The target is a carrier domain-containing protein from the Terrabacteria group, or possibly one domain of it.

Target sequence: MDEDRQEVWDALTTRAGQLFGKDPSEFSEDTRFEDLGIKSVQVSQITTYIEDELDVEVPYMKFRRCATFGEATDFVCDLLDE

Starting binder sequence: MSIKERLRKEAEELLEQFRQVVADSTEVSEEAEEAIEDLEDILDWLKKASDEEAKSADIVIQHYRTFFEEEIPLKKLQ

This is the structural model for those sequences.
Amino acid sequence: MDEDRQEVWDALTTRAGQLFGKDPSEFSEDTRFEDLGIKSVQVSQITTYIEDELDVEVPYMKFRRCATFGEATDFVCDLLDE
Amino acid sequence: MSIKERLRKEAEELLEQFRQVVADSTEVSEEAEEAIEDLEDILDWLKKASDEEAKSADIVIQHYRTFFEEEIPLKKLQ
């Protein structure tokens, strides 16, 4: 696994765990944001956290289009490779 | 004016604008309907948010303001 991918995954699951009261190990690549009941503000709270941790700009609406944690992780990884 | 009051007012204004676009159009943008849902959720969330927490809503509100001005193909009267 790519070290950047692991860093993205760790940031995503850590923040989501804080927001939804879950341990990061409860999330998988197939976990759907919709199933957590995510709201627009919580998406913003996640993208901001990832931006701060990895020093990357994460476009809100494109991140919002990702249905699963795996898709979101891949999207952010693509941003880091640019 | 507090940051929550400013954000609530901006969200209410945008919500009315997106609702008007949907009401005036025979074609409905999925993004416009999504904006309505998000802005309604933001207004509910702001009722309980602290001033510091409210800044997270600012990001979403500014996104939809920009989207309305630049990406929505339908125009209200000038």

Every structure and every effect on binding described here is computed, not measured.

## Trial 1: D41Q

Does D41Q bring stronger predicted binding than the starting design has? No, predicted binding weakens. The binder's D41 lies against target K39 and forms a salt bridge with it, whereas Q41 only grazes target S40. Glutamine has no negative charge to pair with the lysine, and here it finds little in exchange, which probably explains the loss. The starting design stays.

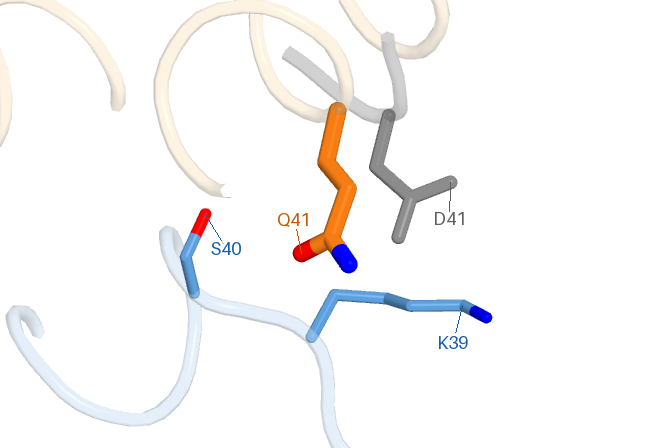
D41Q near target K39 and S40, with the old side chain in gray, the new one in orange and the target's residues in blue. Only one of the repeated predictions is pictured each time, with dashes for its possible hydrogen bonds; the text counts only contacts that most of the models share.

## Trial 2: I59L

Is I59L bad news for binding? No, the prediction is neither good nor bad. The binder's I59 rests on target S44, while L59 only brushes S44 and T48, and binder S56 loses its backbone hydrogen bond with S44. Gains elsewhere may compensate: binder E37 forms a salt bridge with target R64, and binder D38 adds contact with R64 and a hydrogen bond to target Y60. The substitution is not kept.

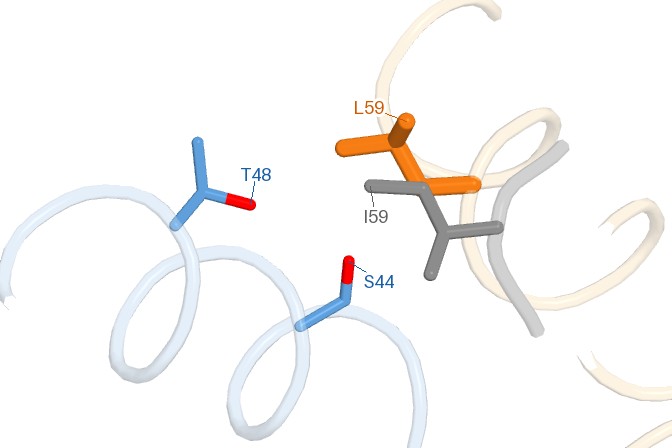
I59L beside target S44 and T48.

## Trial 3: S56T/A57S

Suppose S56T/A57S were present: would this be a poorer binder? Yes, it is predicted to be poorer. The binder's T56 still sits against target Q45 but lacks the backbone hydrogen bond that S56 makes with target S44. Binder position 57 hardly reaches target V41 either way. The missing bond may matter because, unlike in trial 2, nothing replaces it, though neither substitution is tested alone. Both are dropped.

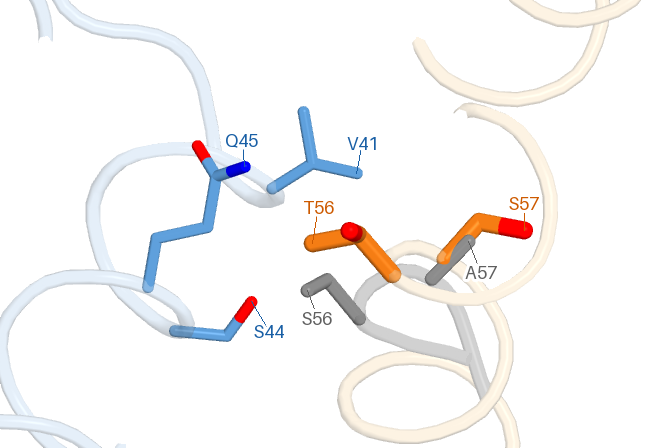
S56T/A57S with target V41, S44 and Q45.

## Trial 4: D38Y

Does D38Y strengthen binding? No, predicted binding is far weaker. The binder's D38 fits against target S40 and forms a salt bridge with target R64. With tyrosine there, the binder cannot be placed reliably, so its new contacts are unknown. A bulky, neutral ring plausibly suits this spot much less than a small acid does. The starting design remains the best design so far.

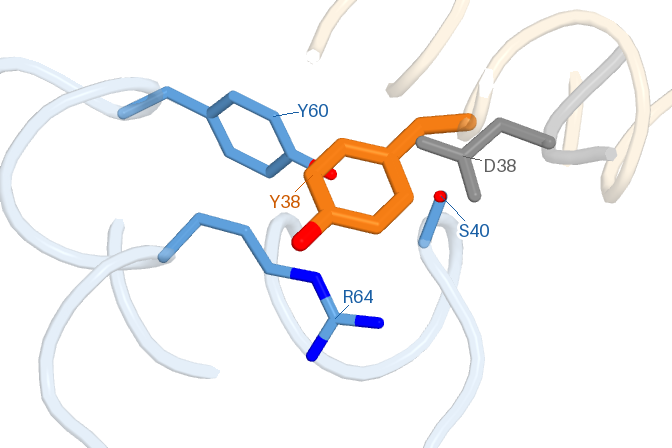
D38Y with target S40, Y60 and R64.

## Trial 5: H63S

Is H63S bad news for the binder? No, it is very good news, with a large gain in predicted binding. The binder's H63 lies against target Y60 and M61, while the smaller S63 touches only Y60. New contacts appear on the binder's second helix: E31 forms a salt bridge with target R65, E34 settles against that arginine, and D38 gains a backbone hydrogen bond with target S40.

Removing the histidine ring may let the neighbouring helix seat better, so that a contact given up locally is repaid elsewhere. H63S is carried forward.

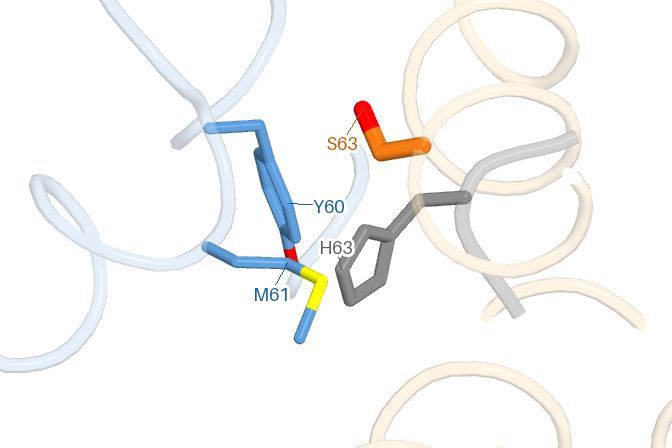
H63S beside target Y60 and M61.

## Trial 6: E34N/D38E

With E34N/D38E added, would the binder hold the target less well? Yes, it is expected to. The binder's E34 forms salt bridges with target R64 and R65, whereas the shorter, neutral N34 makes no lasting contact. Binder E38 keeps the salt bridge to R64 and the hydrogen bond to target Y60, but loses the backbone hydrogen bond with target S40. Lost charge at 34 and extra length at 38 could each contribute. Neither is kept.

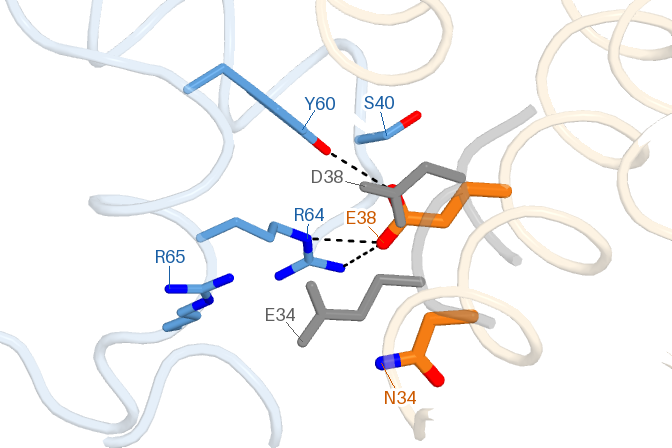
E34N/D38E with target S40, Y60, R64 and R65.

## Trial 7: E31D/E37N/I59T

Does E31D/E37N/I59T improve on the best design so far? No, computed binding weakens. The binder's D31 still pairs with target R65 but no longer lies against target M61. Binder N37 gives up a faint contact with target R64, and binder T59 rests on target S44 as isoleucine does. The binder's unchanged E34 also loses its salt bridge to R64. A looser hold around the arginines may be responsible, but no single substitution can be blamed. All are discarded.

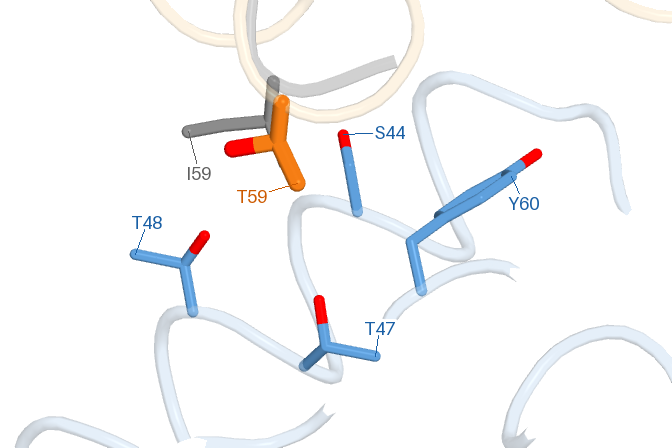
I59T with target S44, T47, T48 and Y60.

## Trial 8: E34Q/S56W/F67M

Is E34Q/S56W/F67M bad news for binding? Yes, the prediction is worse. The binder's Q34 still touches target R64, but the salt bridges to R64 and R65 are gone. Binder W56 adds contact with target V41 while losing a hydrogen bond to target Q45, and binder M67 stays against target M61. As in trial 6, neutralizing position 34 is a plausible cause, though other changes accompany it. The set is not kept.

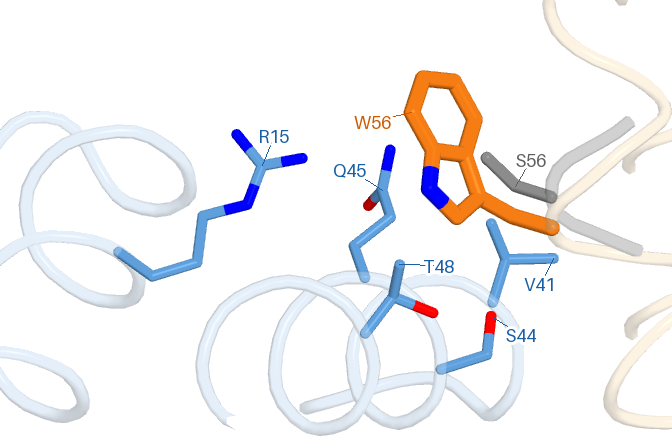
S56W with nearby target residues, including V41, S44 and Q45.

## Trial 9: D41Q

Suppose D41Q were present alongside H63S: would the binder be poorer? No, it is predicted to be better. In this design the binder's D41 only skims target K39 and S40, so there is no salt bridge to sacrifice. Q41 lies against K39 and hydrogen bonds to the backbone of S40.

The same substitution is unfavorable in trial 1. Its value seems to depend on how the binder is seated, which makes a rejected change worth revisiting once the design has moved on. D41Q is carried forward.

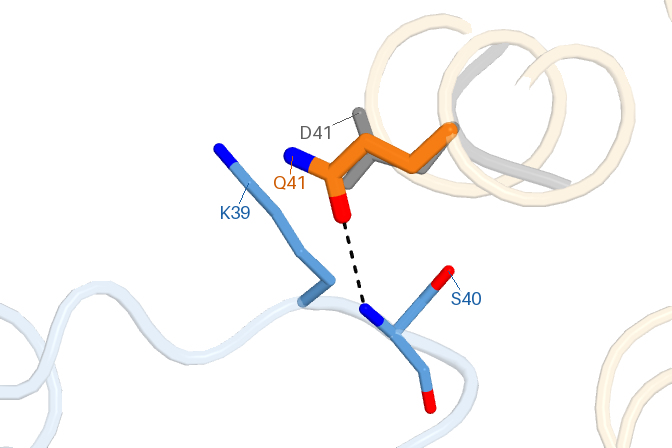
D41Q beside target K39 and S40.

## Trial 10: S56D

Does S56D bring stronger binding? No, predicted binding roughly matches that of the best design so far. The binder's D56 keeps serine's backbone hydrogen bond with target S44 and its contact with target Q45, and adds a hydrogen bond to Q45. The cost of taking a charged group partly out of water may cancel that gain. S56 stays.

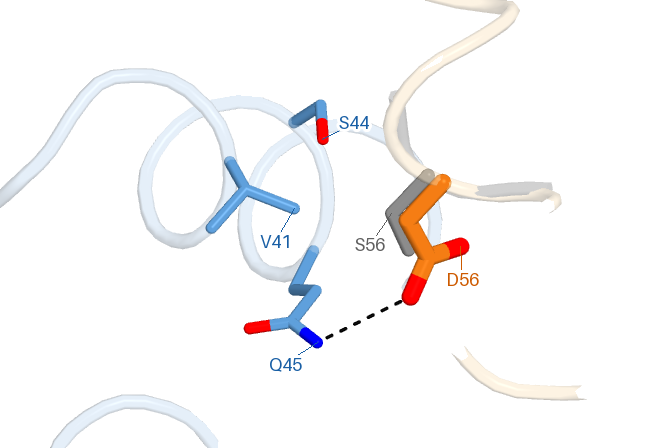
S56D with target V41, S44 and Q45.

## Trial 11: F67M

Does F67M spell trouble for binding? Yes, predicted binding falls sharply. The binder's F67 rests on target M61, which M67 scarcely reaches. Binder E31 loses both its contact with M61 and its salt bridge to target R65, and binder E34 no longer lies against R65. New contacts from binder S63 to M61 and from binder Y64 to target R64 do not make up the difference. A rigid ring probably supports this end of the interface better than a flexible chain, and F67 is retained.

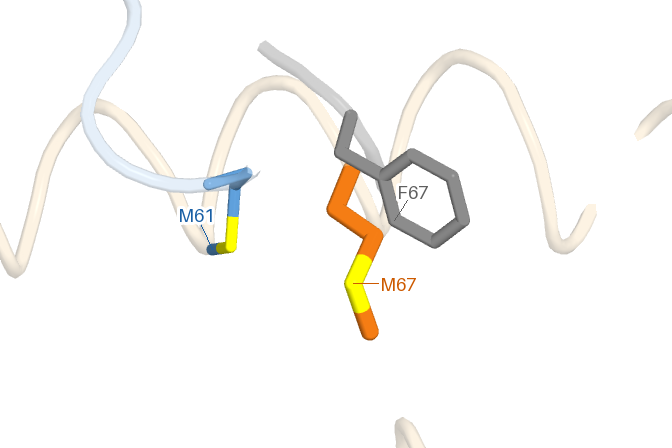
F67M beside target M61.

## Trial 12: D38Q/I42P/S63I

If D38Q/I42P/S63I were present, would this be a poorer binder? Yes, a far poorer one in the prediction. The binder shifts on the target, and all three positions lose steady contact: 38 with target S40, Y60 and R64, 42 with target V41, and 63 with target Y60. Each change is suspect, since glutamine removes a charge, proline tends to disrupt a helix, and isoleucine puts bulk back at 63. None is carried forward.

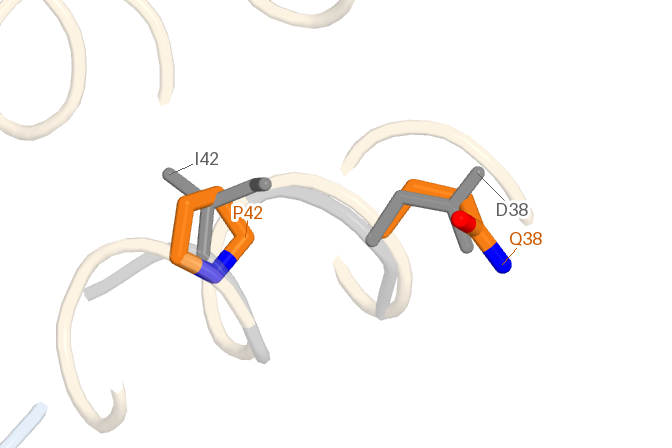
D38Q and I42P, with the old binder laid onto the new pose and no target residue close enough to draw.

## Trial 13: E30K/S56L/F67Y

Does E30K/S56L/F67Y tighten binding? No, modelled binding weakens. The binder's L56 gains contact with target V41 but loses the backbone hydrogen bond with target S44, and binder I42 comes away from V41. Binder Y67 keeps a ring on target M61. Binder position 30 hardly meets target R65 before or after, although lysine brings a like charge near it. The rearrangement around 56 is one possible cause among several. The best design so far is unchanged.

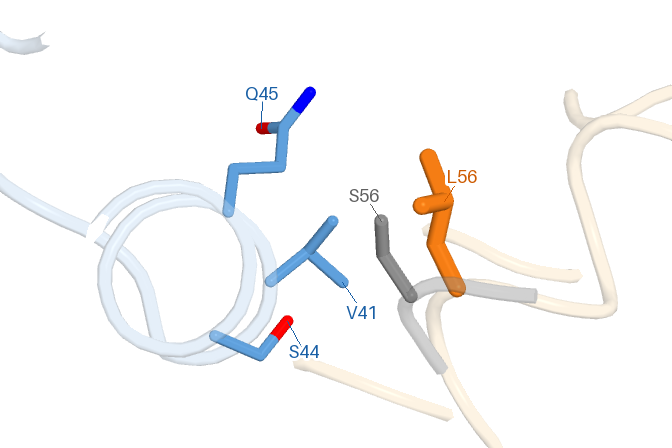
S56L with target V41, S44 and Q45.

## Trial 14: E30D/S56N/A57K

Is E30D/S56N/A57K bad news for the binder? Yes, predicted binding is much worse. Beforehand, binder S56 engages target S44 and Q45, while binder E30 and A57 only brush target R65 and V41, respectively. The variant has no dependable bound arrangement, so contacts cannot explain the result. A long, charged lysine may be hard to fit beside V41, but that is a guess. The substitutions are dropped.

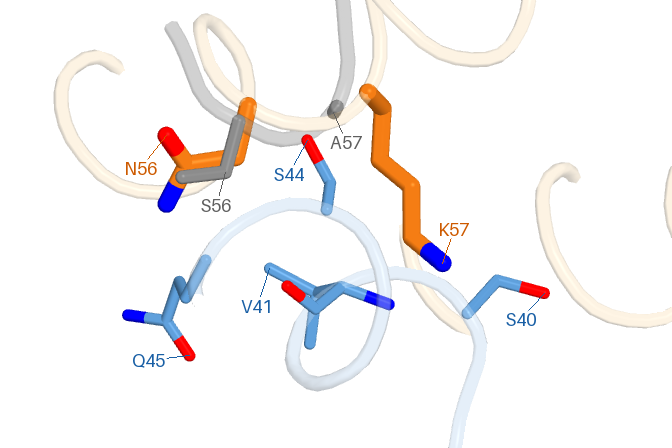
S56N and A57K with target S40, V41, S44 and Q45.

## Trial 15: E34W/Q41T/V60W

Suppose the binder carried E34W/Q41T/V60W: would it bind less well? Yes, far less well by prediction, and its position on the target becomes uncertain. In the best design so far, binder E34 pairs with target R64 and R65, binder Q41 engages target K39 and S40, and binder V60 nestles against target S40 and Y60. Two large tryptophans could crowd the interface while a useful charge disappears, but the effects cannot be separated. None is kept.

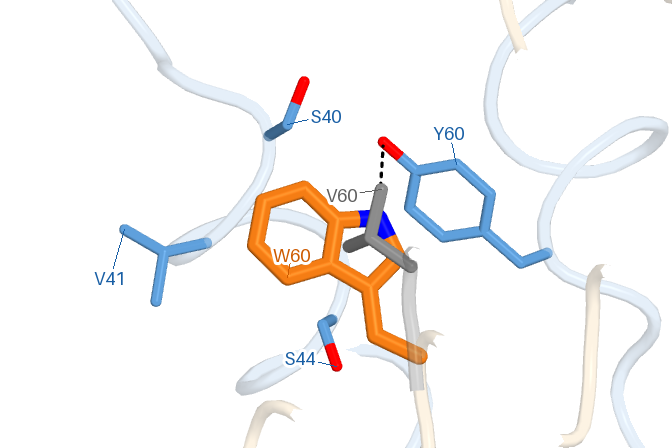
V60W with target S40, V41, S44 and Y60.

## Trial 16: S56D/I59V/P73L

Does S56D/I59V/P73L bring stronger binding than the best design so far? Yes, stronger binding is predicted. The binder's D56 again adds a hydrogen bond to target Q45, and binder V59 rests on target S44 as I59 does. Binder position 73 has no lasting target contact in either form.

S56D alone makes little difference in trial 10, so the gain presumably involves the other changes or their combination. Valine may fit more comfortably, and replacing proline may steady the third helix, but the contacts do not settle this. All three are carried forward.

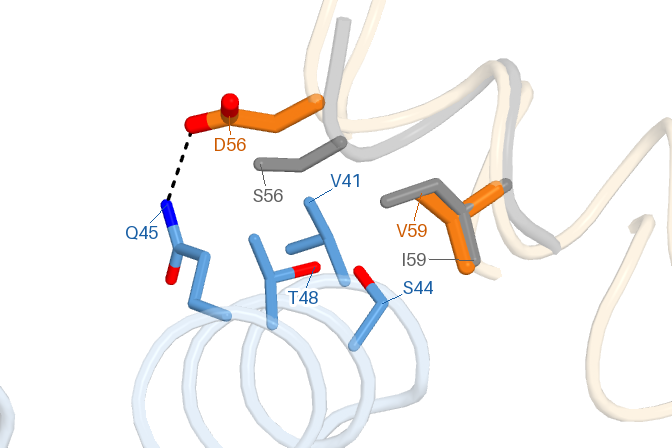
S56D and I59V with target V41, S44, Q45 and T48.

## Trial 17: E37G/D38N/Y64W

Is E37G/D38N/Y64W bad news for binding? Yes, computed binding declines. The binder's E37 and D38 both form salt bridges with target R64, and both bridges vanish, although N38 keeps the hydrogen bonds with target S40 and Y60. Binder Y64 touches target Y60 and M61, while W64 touches M61 and R64. The lost charges are a likely cause, and glycine may also loosen the helix. The set is discarded.

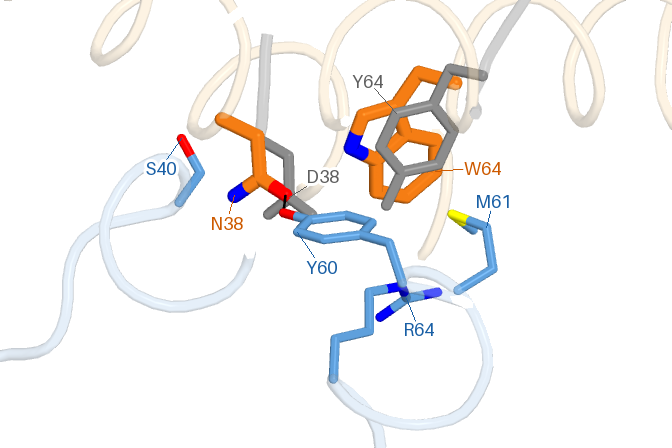
D38N and Y64W with target S40, Y60, M61 and R64.

## Trial 18: D56K/Y64I

With D56K/Y64I in place, would the binder be poorer? Yes, it is expected to be much poorer. The binder's K56 touches target V41 but makes neither of the hydrogen bonds that D56 forms with target S44 and Q45. Binder I64 keeps contact with target Y60 and loses target M61. Binder D38 also loses its backbone hydrogen bond with target S40. Disturbing two patches at once may outweigh gains such as a salt bridge from binder E30 to target R65. Neither substitution is kept.

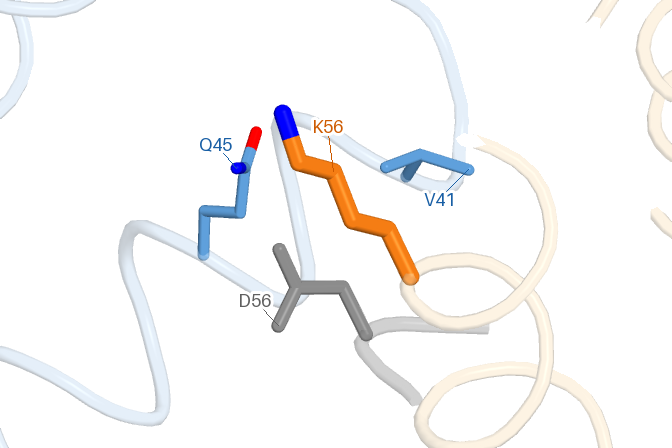
D56K beside target V41 and Q45.

## Trial 19: W45F/D58T

Does W45F/D58T strengthen binding? Yes, predicted binding improves. The binder's F45 covers target V41 as W45 does, and binder position 58 makes no steady target contact before or after. Elsewhere, binder E34 regains close contact with target R65, while binder D56 sits less snugly against target Q45. The smaller ring appears sufficient for the valine, but these contacts do not clearly explain the gain or show which substitution supplies it. Both are kept.

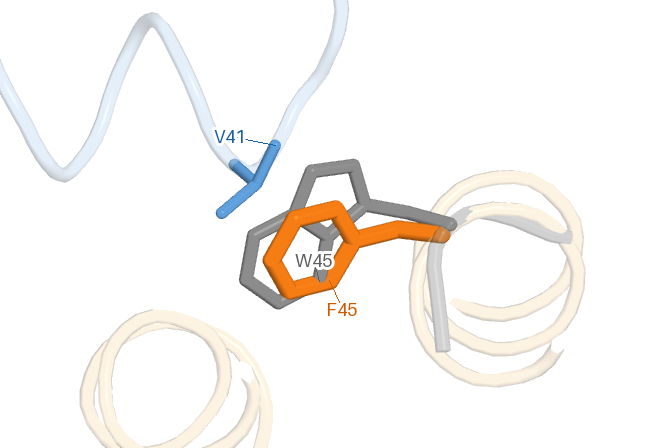
W45F beside target V41.

## What the predictions favor

The best design overall carries D41Q/W45F/S56D/D58T/I59V/H63S/P73L. It is predicted to bind far better than the starting design, and its interface is modelled with confidence.

Final binder sequence: MSIKERLRKEAEELLEQFRQVVADSTEVSEEAEEAIEDLEQILDFLKKASDEEAKDATVVIQSYRTFFEEEILLKKLQ

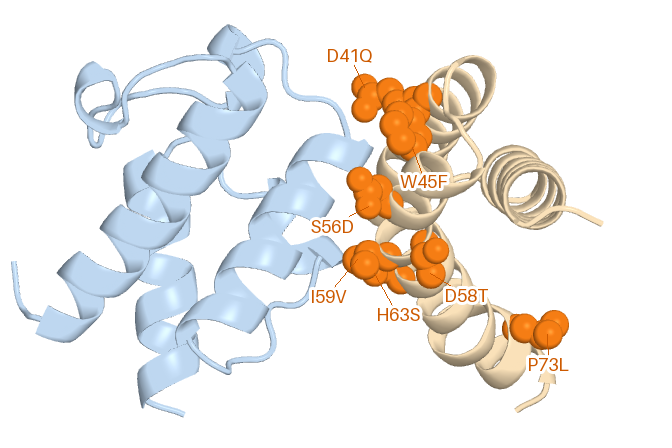
The whole final complex, with the target in pale blue, the binder in pale orange and the side chains that differ from the start as orange spheres.

The predictions favor an acidic face on the binder's second helix, where E31, E34, E37 and D38 meet target R64 and R65. Aspartate suits position 38, which also hydrogen bonds with target S40 and Y60, and every variant replacing it fares worse. Further along the binder, glutamine at 41 suits target K39 and S40 once S63 is present, while the nonpolar I42 and F45 cover target V41.

On the binder's third helix, the clearest preferences are a small serine at 63, beside target Y60, and phenylalanine over methionine at 67, against target M61. The binder's compact V60 and aromatic Y64 complete that patch. A short polar residue at binder position 56, serine or aspartate, serves target S44 and Q45, with valine or isoleucine at 59 resting on S44. Binder T58 and L73 arrive only with other changes, so their own value is unknown.

The predictions argue against neutralizing the acids that face the arginines, adding bulk at binder positions 38, 56, 60 or 63, removing the rings at 64 or 67, and putting proline or glycine into the second helix. Apart from D38Y, F67M and the comparison of histidine with serine at 63, these cautions rest on combined substitutions and are less certain.